User: The target is an acyl-CoA thioesterase from Fastidiosibacteraceae, with this sequence: MNDHTTAFKVLENYGNLVIRTVPMPSDCNHGGTIFGGWILSQIDIGASLAAIHYSSGRVVTKAVEKVTFIKPIHVHNQVDIYAKLSKVGNTSVTFDVYVFVSSRTSINELAVTANIVFVRIDDNHKPIGISKLKKESN
The starting binder is an antibody Fv, numbered sequentially along each chain: VH: EVQLQQSGAELVRPGSSVKISCKGSGYNFTKNFMNWVKQRPGQGLEWIGQIFPLVDLTNYNGKFKGKATLTADKSSSTAYMQLSSLTSEDSAVYFCASTSEKSNDIIVFWGQGTSVTVSS VL: DIVLTQSPASLTVSLGQRATISCRASESLEVRGINLLHWYQQKPGQPPKLLIYRASKLESGIPARFSGSGSRTDFTLTINPVEADDVATYYCQQQNISPATFGGGTKLEIK
Everything said here about structure or binding is computed, not measured. Round 1 makes two substitutions in this template: VH Lys31 to Ile in CDR-H1 and VL Asn96 to Met in CDR-L3. How does the pair fare?

Expert: It ranks far lower, so the template stays. In the template, VH Lys31 hydrogen-bonds to the backbone of the target's Ile70, and VL Asn96 packs against the target's Val10. The model finds no reliable placement for the variant, so its new contacts can't be read. One likely factor is that Ile has no polar group to replace lysine's hydrogen bond. The pair doesn't show how much Met contributes.

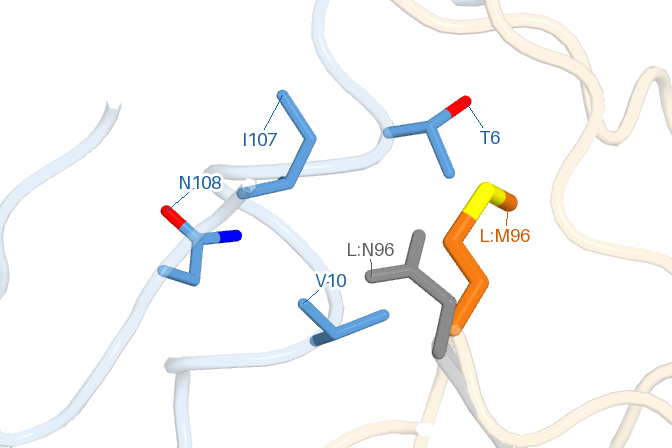
VL Asn96 to Met, laid onto the template's pose, with the old side chain in gray, the new one in orange and target residues Thr6, Val10, Ile107 and Asn108 in blue. The close-ups each come from a single predicted structure, whose polar contacts are dashed; the discussion ignores those that don't recur across predictions.

User: Round 2 changes three positions: VH Phe33 to Ile in CDR-H1, VH Asn104 to His in CDR-H3 and VL Ile97 to Met in CDR-L3. What happens?

Expert: Computed binding goes down sharply, and the template is kept. VH Asn104 is a busy residue: it bonds to the target's Glu109 through both backbone and side chain, and its side chain also reaches the backbone of Leu110. VL Ile97 packs on the target's Thr6 and Val10, while VH Phe33 makes only slight contact with Tyr14 and Leu110. The variant's pose is too uncertain to show what replaces these contacts. His has a bulkier, ring-shaped side chain than Asn, which may disturb that bonding, but three changes at once leave the cause open.

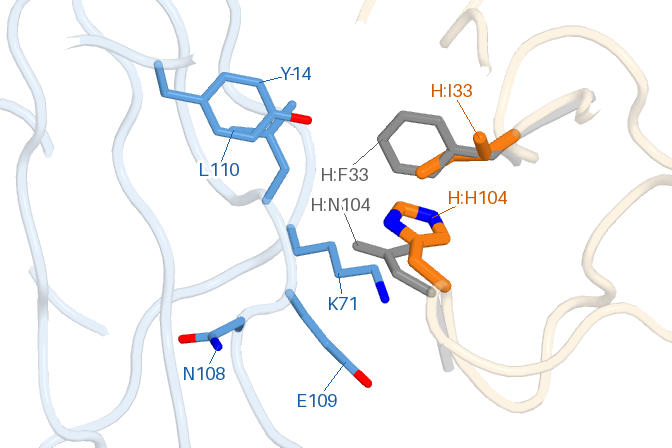
VH Asn104 to His and VH Phe33 to Ile, near target residues Tyr14, Lys71, Asn108, Glu109 and Leu110.

User: Round 3 combines VH Lys31 to Trp in CDR-H1, VH Leu54 to Gln in CDR-H2 and VL Asn96 to Phe in CDR-L3. Does the larger aromatic surface help?

Expert: No, this trio is predicted to be strongly deleterious, and the template is unchanged. The template's Lys31 bonds to the backbone of the target's Ile70, Leu54 packs on Thr68, and VL Asn96 packs on Val10. Again, the model can't place the variant with confidence. Trp is bulky and lacks lysine's flexible, charged chain, so it may be a poor substitute at 31. The other two changes could matter just as much.

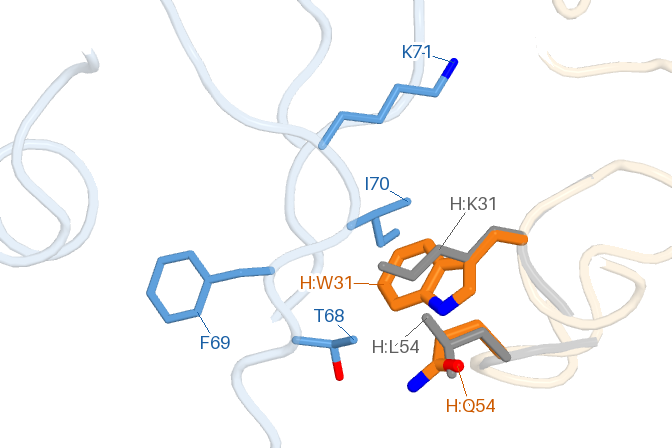
VH Lys31 to Trp and VH Leu54 to Gln, laid onto the template's pose beside target residues Thr68, Phe69, Ile70 and Lys71.

User: In round 4, VH Leu57 in CDR-H2 becomes Arg and VL Ser98 in CDR-L3 becomes Tyr. Where does that rank?

Expert: Far lower than the template, which carries on. VH Leu57 packs against two target tyrosines, Tyr14 and Tyr98, and VL Ser98 hydrogen-bonds to Asn13. No dependable pose emerges for the variant. A plausible reason is that Arg brings a charge to a spot where Leu makes greasy contact, though Tyr98 on the VL side may share the blame.

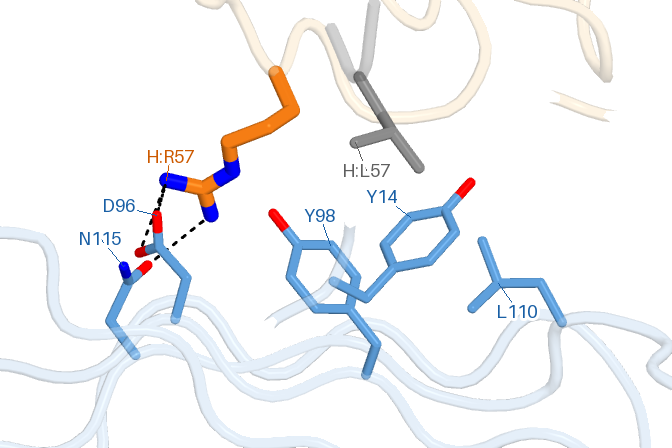
VH Leu57 to Arg, with target residues Tyr14, Asp96, Tyr98, Leu110 and Asn115.

User: Round 5 returns to two of these positions: VH Asn104 to Gln in CDR-H3, and VL Ser98 to Ala in CDR-L3. Better or worse?

Expert: Better: the modelled interaction gets stronger, and this pair becomes the template. VH Gln104 keeps its backbone hydrogen bond to the target's Glu109 and its side-chain bond to the backbone of Leu110. It loses the side-chain bond to Glu109 but now packs on Leu110 too. VL Ala98 gives up the bond to Asn13 and only grazes Val10. Gln's extra length may explain the added packing, but the two effects aren't separated.

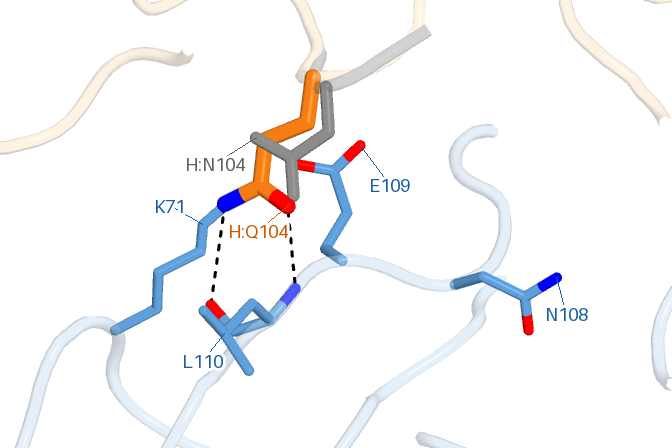
VH Asn104 to Gln, with target residues Lys71, Asn108, Glu109 and Leu110.

User: Round 6 puts VH Ser103 to Tyr in CDR-H3 together with VL Asn96 to Met in CDR-L3. What does the prediction say?

Expert: It ranks the pair far lower, and the template holds. VH Ser103 hydrogen-bonds to the target's Glu109, while VL Asn96 now has only a light touch on Val10. The variant's contacts can't be trusted. Tyr is much larger than Ser, so crowding near Glu109 is a reasonable guess, but Met could also be at fault.

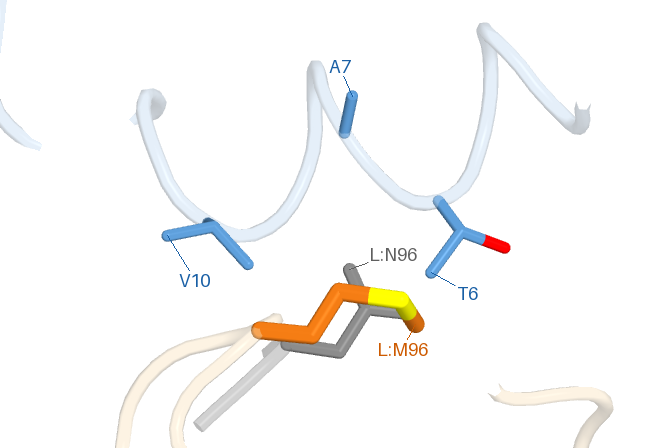
VL Asn96 to Met, laid onto the template's pose near target residues Thr6, Ala7 and Val10.

User: Round 7 tries VH Leu57 to Phe in CDR-H2 with VL Glu30 to Asp in CDR-L1. Does an aromatic residue suit the two tyrosines?

Expert: Not in this combination: computed binding falls a long way, and the template remains. VH Leu57 still packs on the target's Tyr14 and Tyr98, whereas VL Glu30 has no steady contact with the target. The variant gets no trustworthy pose. Phe is greasy like Leu but bulkier, so size may matter here as well as polarity.

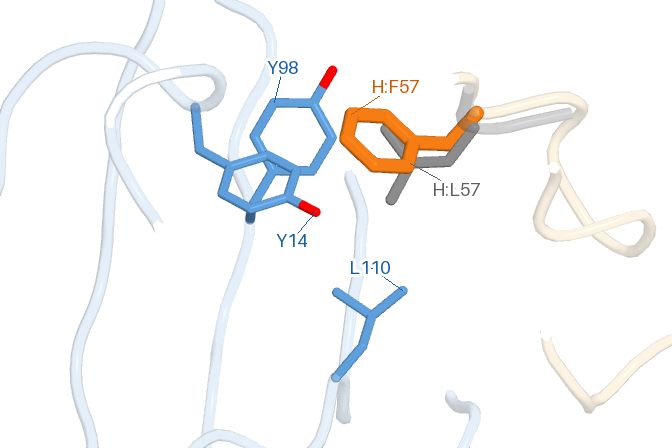
VH Leu57 to Phe, laid onto the template's pose with target residues Tyr14, Tyr98 and Leu110.

User: Round 8 has VH Leu57 to Asn in CDR-H2 and VL Arg32 to His in CDR-L1. How does it compare?

Expert: Much worse, by prediction, so nothing is carried forward. VH Leu57 has the same two tyrosine contacts as before. VL Arg32 hydrogen-bonds to the target's Gln78 and packs on Ser102 and Ile107. What His and Asn do instead is unclear, since the model doesn't settle on a pose. Asn is polar, which probably makes it a weak replacement for Leu's greasy packing. The share due to His is unknown.

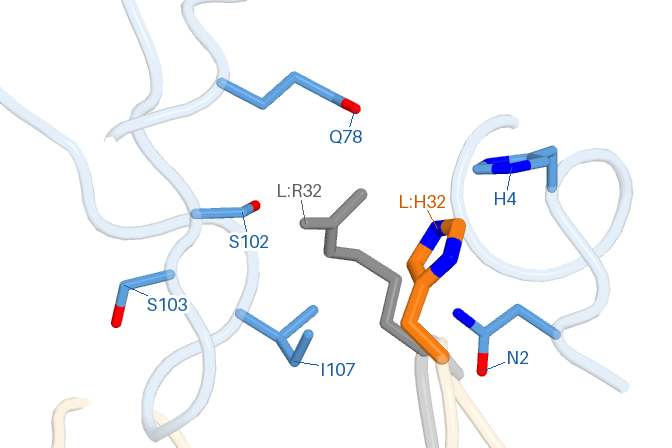
VL Arg32 to His, laid onto the template's pose near target residues Asn2, His4, Gln78, Ser102, Ser103 and Ile107.

User: Round 9 stays in CDR-L1, with VL Glu27 to Lys and VL Ile34 to Tyr. What is the outcome?

Expert: The substitutions are predicted to be highly deleterious, and the template stands. VL Glu27 lies close to the target's Lys9, though the contact is slight, and VL Ile34 packs on Thr105 and Ile107. The variant's pose is unreliable. Lys27 would put a positive charge near another one, a likely handicap, but the larger, more polar Tyr34 may also hurt.

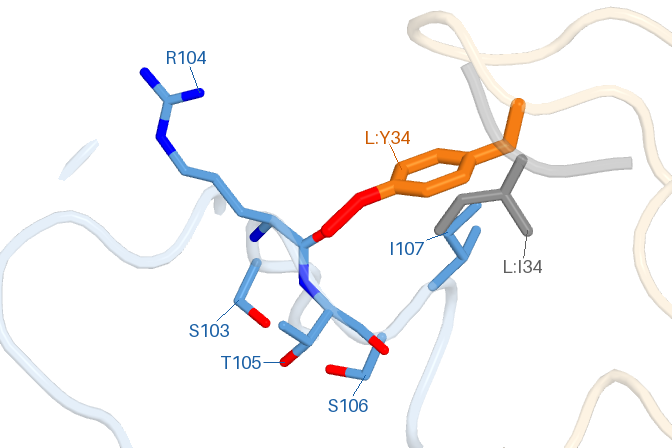
VL Ile34 to Tyr, with target residues Ser103, Arg104, Thr105, Ser106 and Ile107.

User: Round 10 pairs VH Phe52 to Leu in CDR-H2 with VL Pro99 to Ser in CDR-L3. Up or down?

Expert: Up: it ranks higher and becomes the template. Locally the gain is hard to see. VH Leu52 keeps its packing on the target's Ile70 but loses Leu110, and VL Ser99 goes from no steady contact to a faint one with Val10. The whole pose shifts, however. VL Glu27 now hydrogen-bonds to Thr6, VL Ile2 packs on Thr6 and VL Asn96 on Val10, while VH Lys31 loses its bond to Ile70 and VH Leu57 its contact with Tyr98. These mixed changes don't explain the improvement.

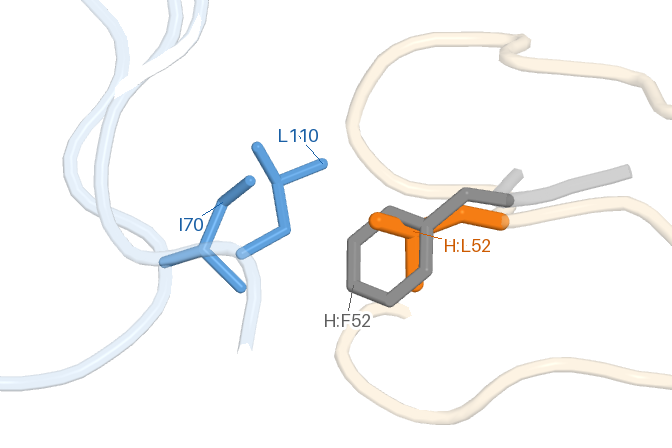
VH Phe52 to Leu, with target residues Ile70 and Leu110.

User: Round 11 makes three VH substitutions: Asn59 to Asp in CDR-H2, plus Ser103 to Tyr and Gln104 to Glu in CDR-H3. Do they help?

Expert: No, the modelled interaction gets far weaker, and the template is retained. VH Asp59 keeps the hydrogen bond to the target's Tyr14. VH Tyr103 loses Ser103's bond to Glu109 and only skims Thr105 and Glu109. VH Glu104 gains a salt bridge with Lys71 and still bonds to the backbone of Leu110, but gives up its backbone bond to Glu109. Glu104 also sets a negative charge against Glu109, a probable cost that the salt bridge may not repay.

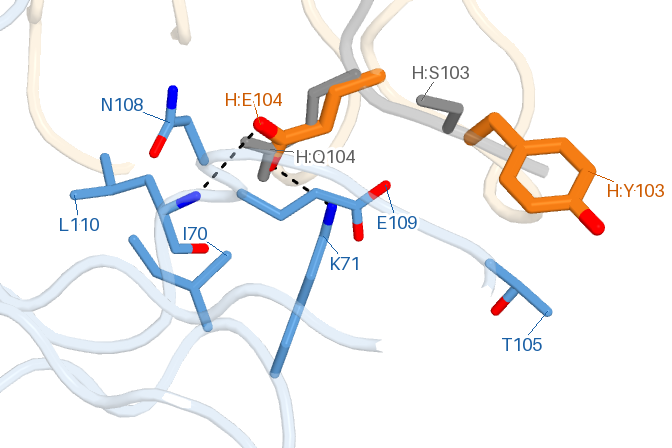
VH Gln104 to Glu and VH Ser103 to Tyr, with target residues Ile70, Lys71, Thr105, Asn108, Glu109 and Leu110.

User: Round 12 substitutes VH Asp105 to Arg in CDR-H3, VL Arg32 to Trp in CDR-L1 and VL Gln95 to Leu in CDR-L3. And the result?

Expert: Computed binding goes up, and the trio becomes the template. VH Asp105 sits near the target's Glu109, like charge facing like; Arg105 removes that clash and hydrogen-bonds to the backbone of Asn108. VL Arg32 trades its hydrogen bonds to Gln78 and Ser102 for Trp packing on Gln78, Ser103 and Ile107. VL residue 95 has no steady contact either way. Relief of the charge clash is a sensible partial explanation, but the trio isn't separated.

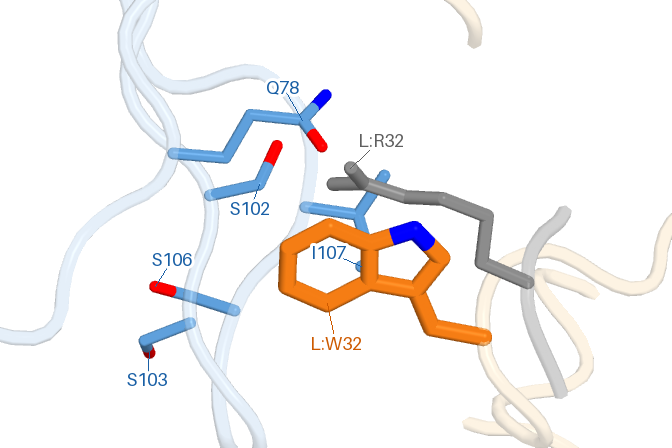
VL Arg32 to Trp, with target residues Gln78, Ser102, Ser103, Ser106 and Ile107.

User: Round 13 trims CDR-H2, with VH Val55 to Ala and VH Leu57 to Ser. Is the loss of bulk tolerated?

Expert: It isn't, according to the prediction: the pair ranks far lower and the template stays. VH Ala55 swaps Val55's packing on the target's Thr68 for Thr113. VH Ser57 hardly meets Tyr14 and Tyr98, which Leu57 packs against. Ser is small and polar, so it probably can't fill Leu's role, though Ala55 may add to the loss.

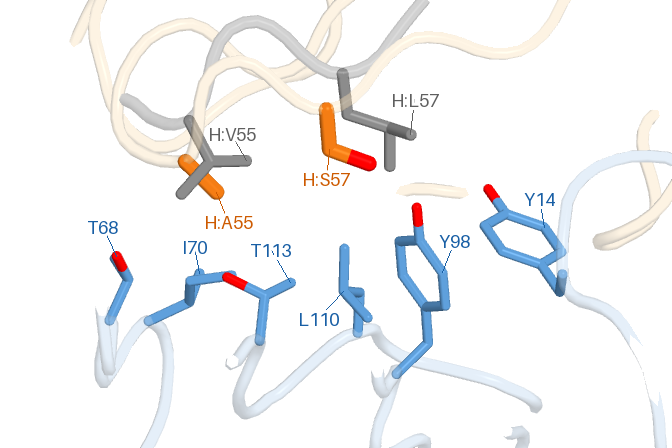
VH Val55 to Ala and VH Leu57 to Ser, with target residues Tyr14, Thr68, Ile70, Tyr98, Leu110 and Thr113.

User: Round 14 joins VH Val55 to Thr in CDR-H2, VL Glu27 to Arg in CDR-L1 and VL Ile97 to Leu in CDR-L3. How does this one rank?

Expert: Lower, so the template is not replaced. VH Thr55 keeps the packing on the target's Thr68. VL Arg27 loses Glu27's hydrogen bond to Thr6. VL Leu97 keeps its backbone bond to Tyr14 and its packing on Phe100 and Asn108, but loses packing on Val10, Tyr14 and Tyr82. Leu is the same size as Ile but branches differently, which may account for the poorer fit; Arg27 could contribute too.

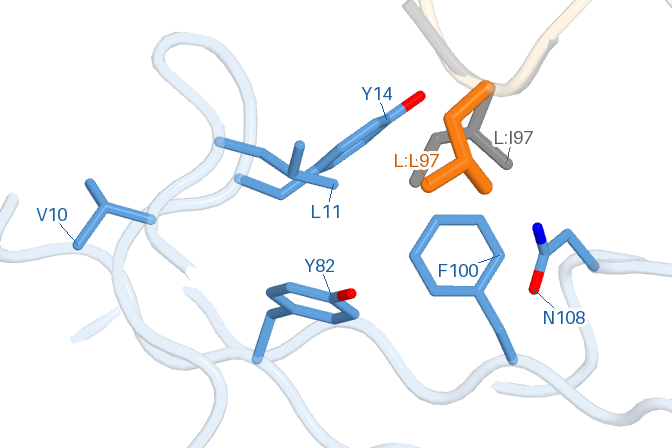
VL Ile97 to Leu, with target residues Val10, Leu11, Tyr14, Tyr82, Phe100 and Asn108.

User: Which design is best overall?

Expert: The round 12 design, which is predicted to rank far above the start. It carries VH Leu52, Gln104 and Arg105, and VL Trp32, Leu95, Ala98 and Ser99: VH: EVQLQQSGAELVRPGSSVKISCKGSGYNFTKNFMNWVKQRPGQGLEWIGQILPLVDLTNYNGKFKGKATLTADKSSSTAYMQLSSLTSEDSAVYFCASTSEKSQRIIVFWGQGTSVTVSS VL: DIVLTQSPASLTVSLGQRATISCRASESLEVWGINLLHWYQQKPGQPPKLLIYRASKLESGIPARFSGSGSRTDFTLTINPVEADDVATYYCQQLNIASATFGGGTKLEIK

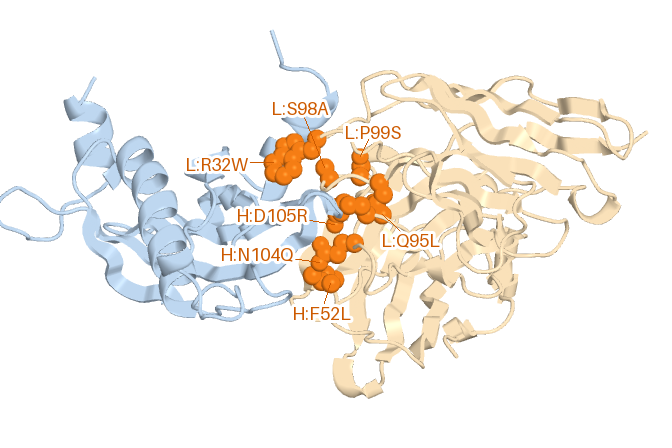
The whole complex, with the target in pale blue, the binder in pale orange and the side chains that differ from the start as orange spheres.

User: So what does this target want from a binder?

Expert: The predictions favor a greasy, mid-sized side chain at VH 57, against the target's Tyr14 and Tyr98. Leu outranks Arg, Phe, Asn and Ser there, though each came with another change. At VH 104, they favor neutral Gln, which bonds around Glu109 and Leu110; the combinations with His or Glu do badly. Near Glu109, it seems wise to avoid added negative charge, and Arg at VH 105 fits that idea. Small Ser at VH 103 looks safer than Tyr, and Lys at VH 31 safer than Ile or Trp.

On VL, Ile97 fills a largely greasy pocket around Val10, Tyr14, Tyr82 and Phe100, and the sets containing Met or Leu rank lower. Trp32 offers broad packing by Ile107, where Ile34 also packs. Glu27 suits the neighborhood of Lys9 and Thr6 better than Lys or Arg appears to. Asn96 is best left alone, since sets with Met or Phe fall far behind. At VL 98, small Ala is in the best design, while bulky Tyr appears in a failed pair. Because every round mixes substitutions, these are leanings to test one at a time, not settled rules.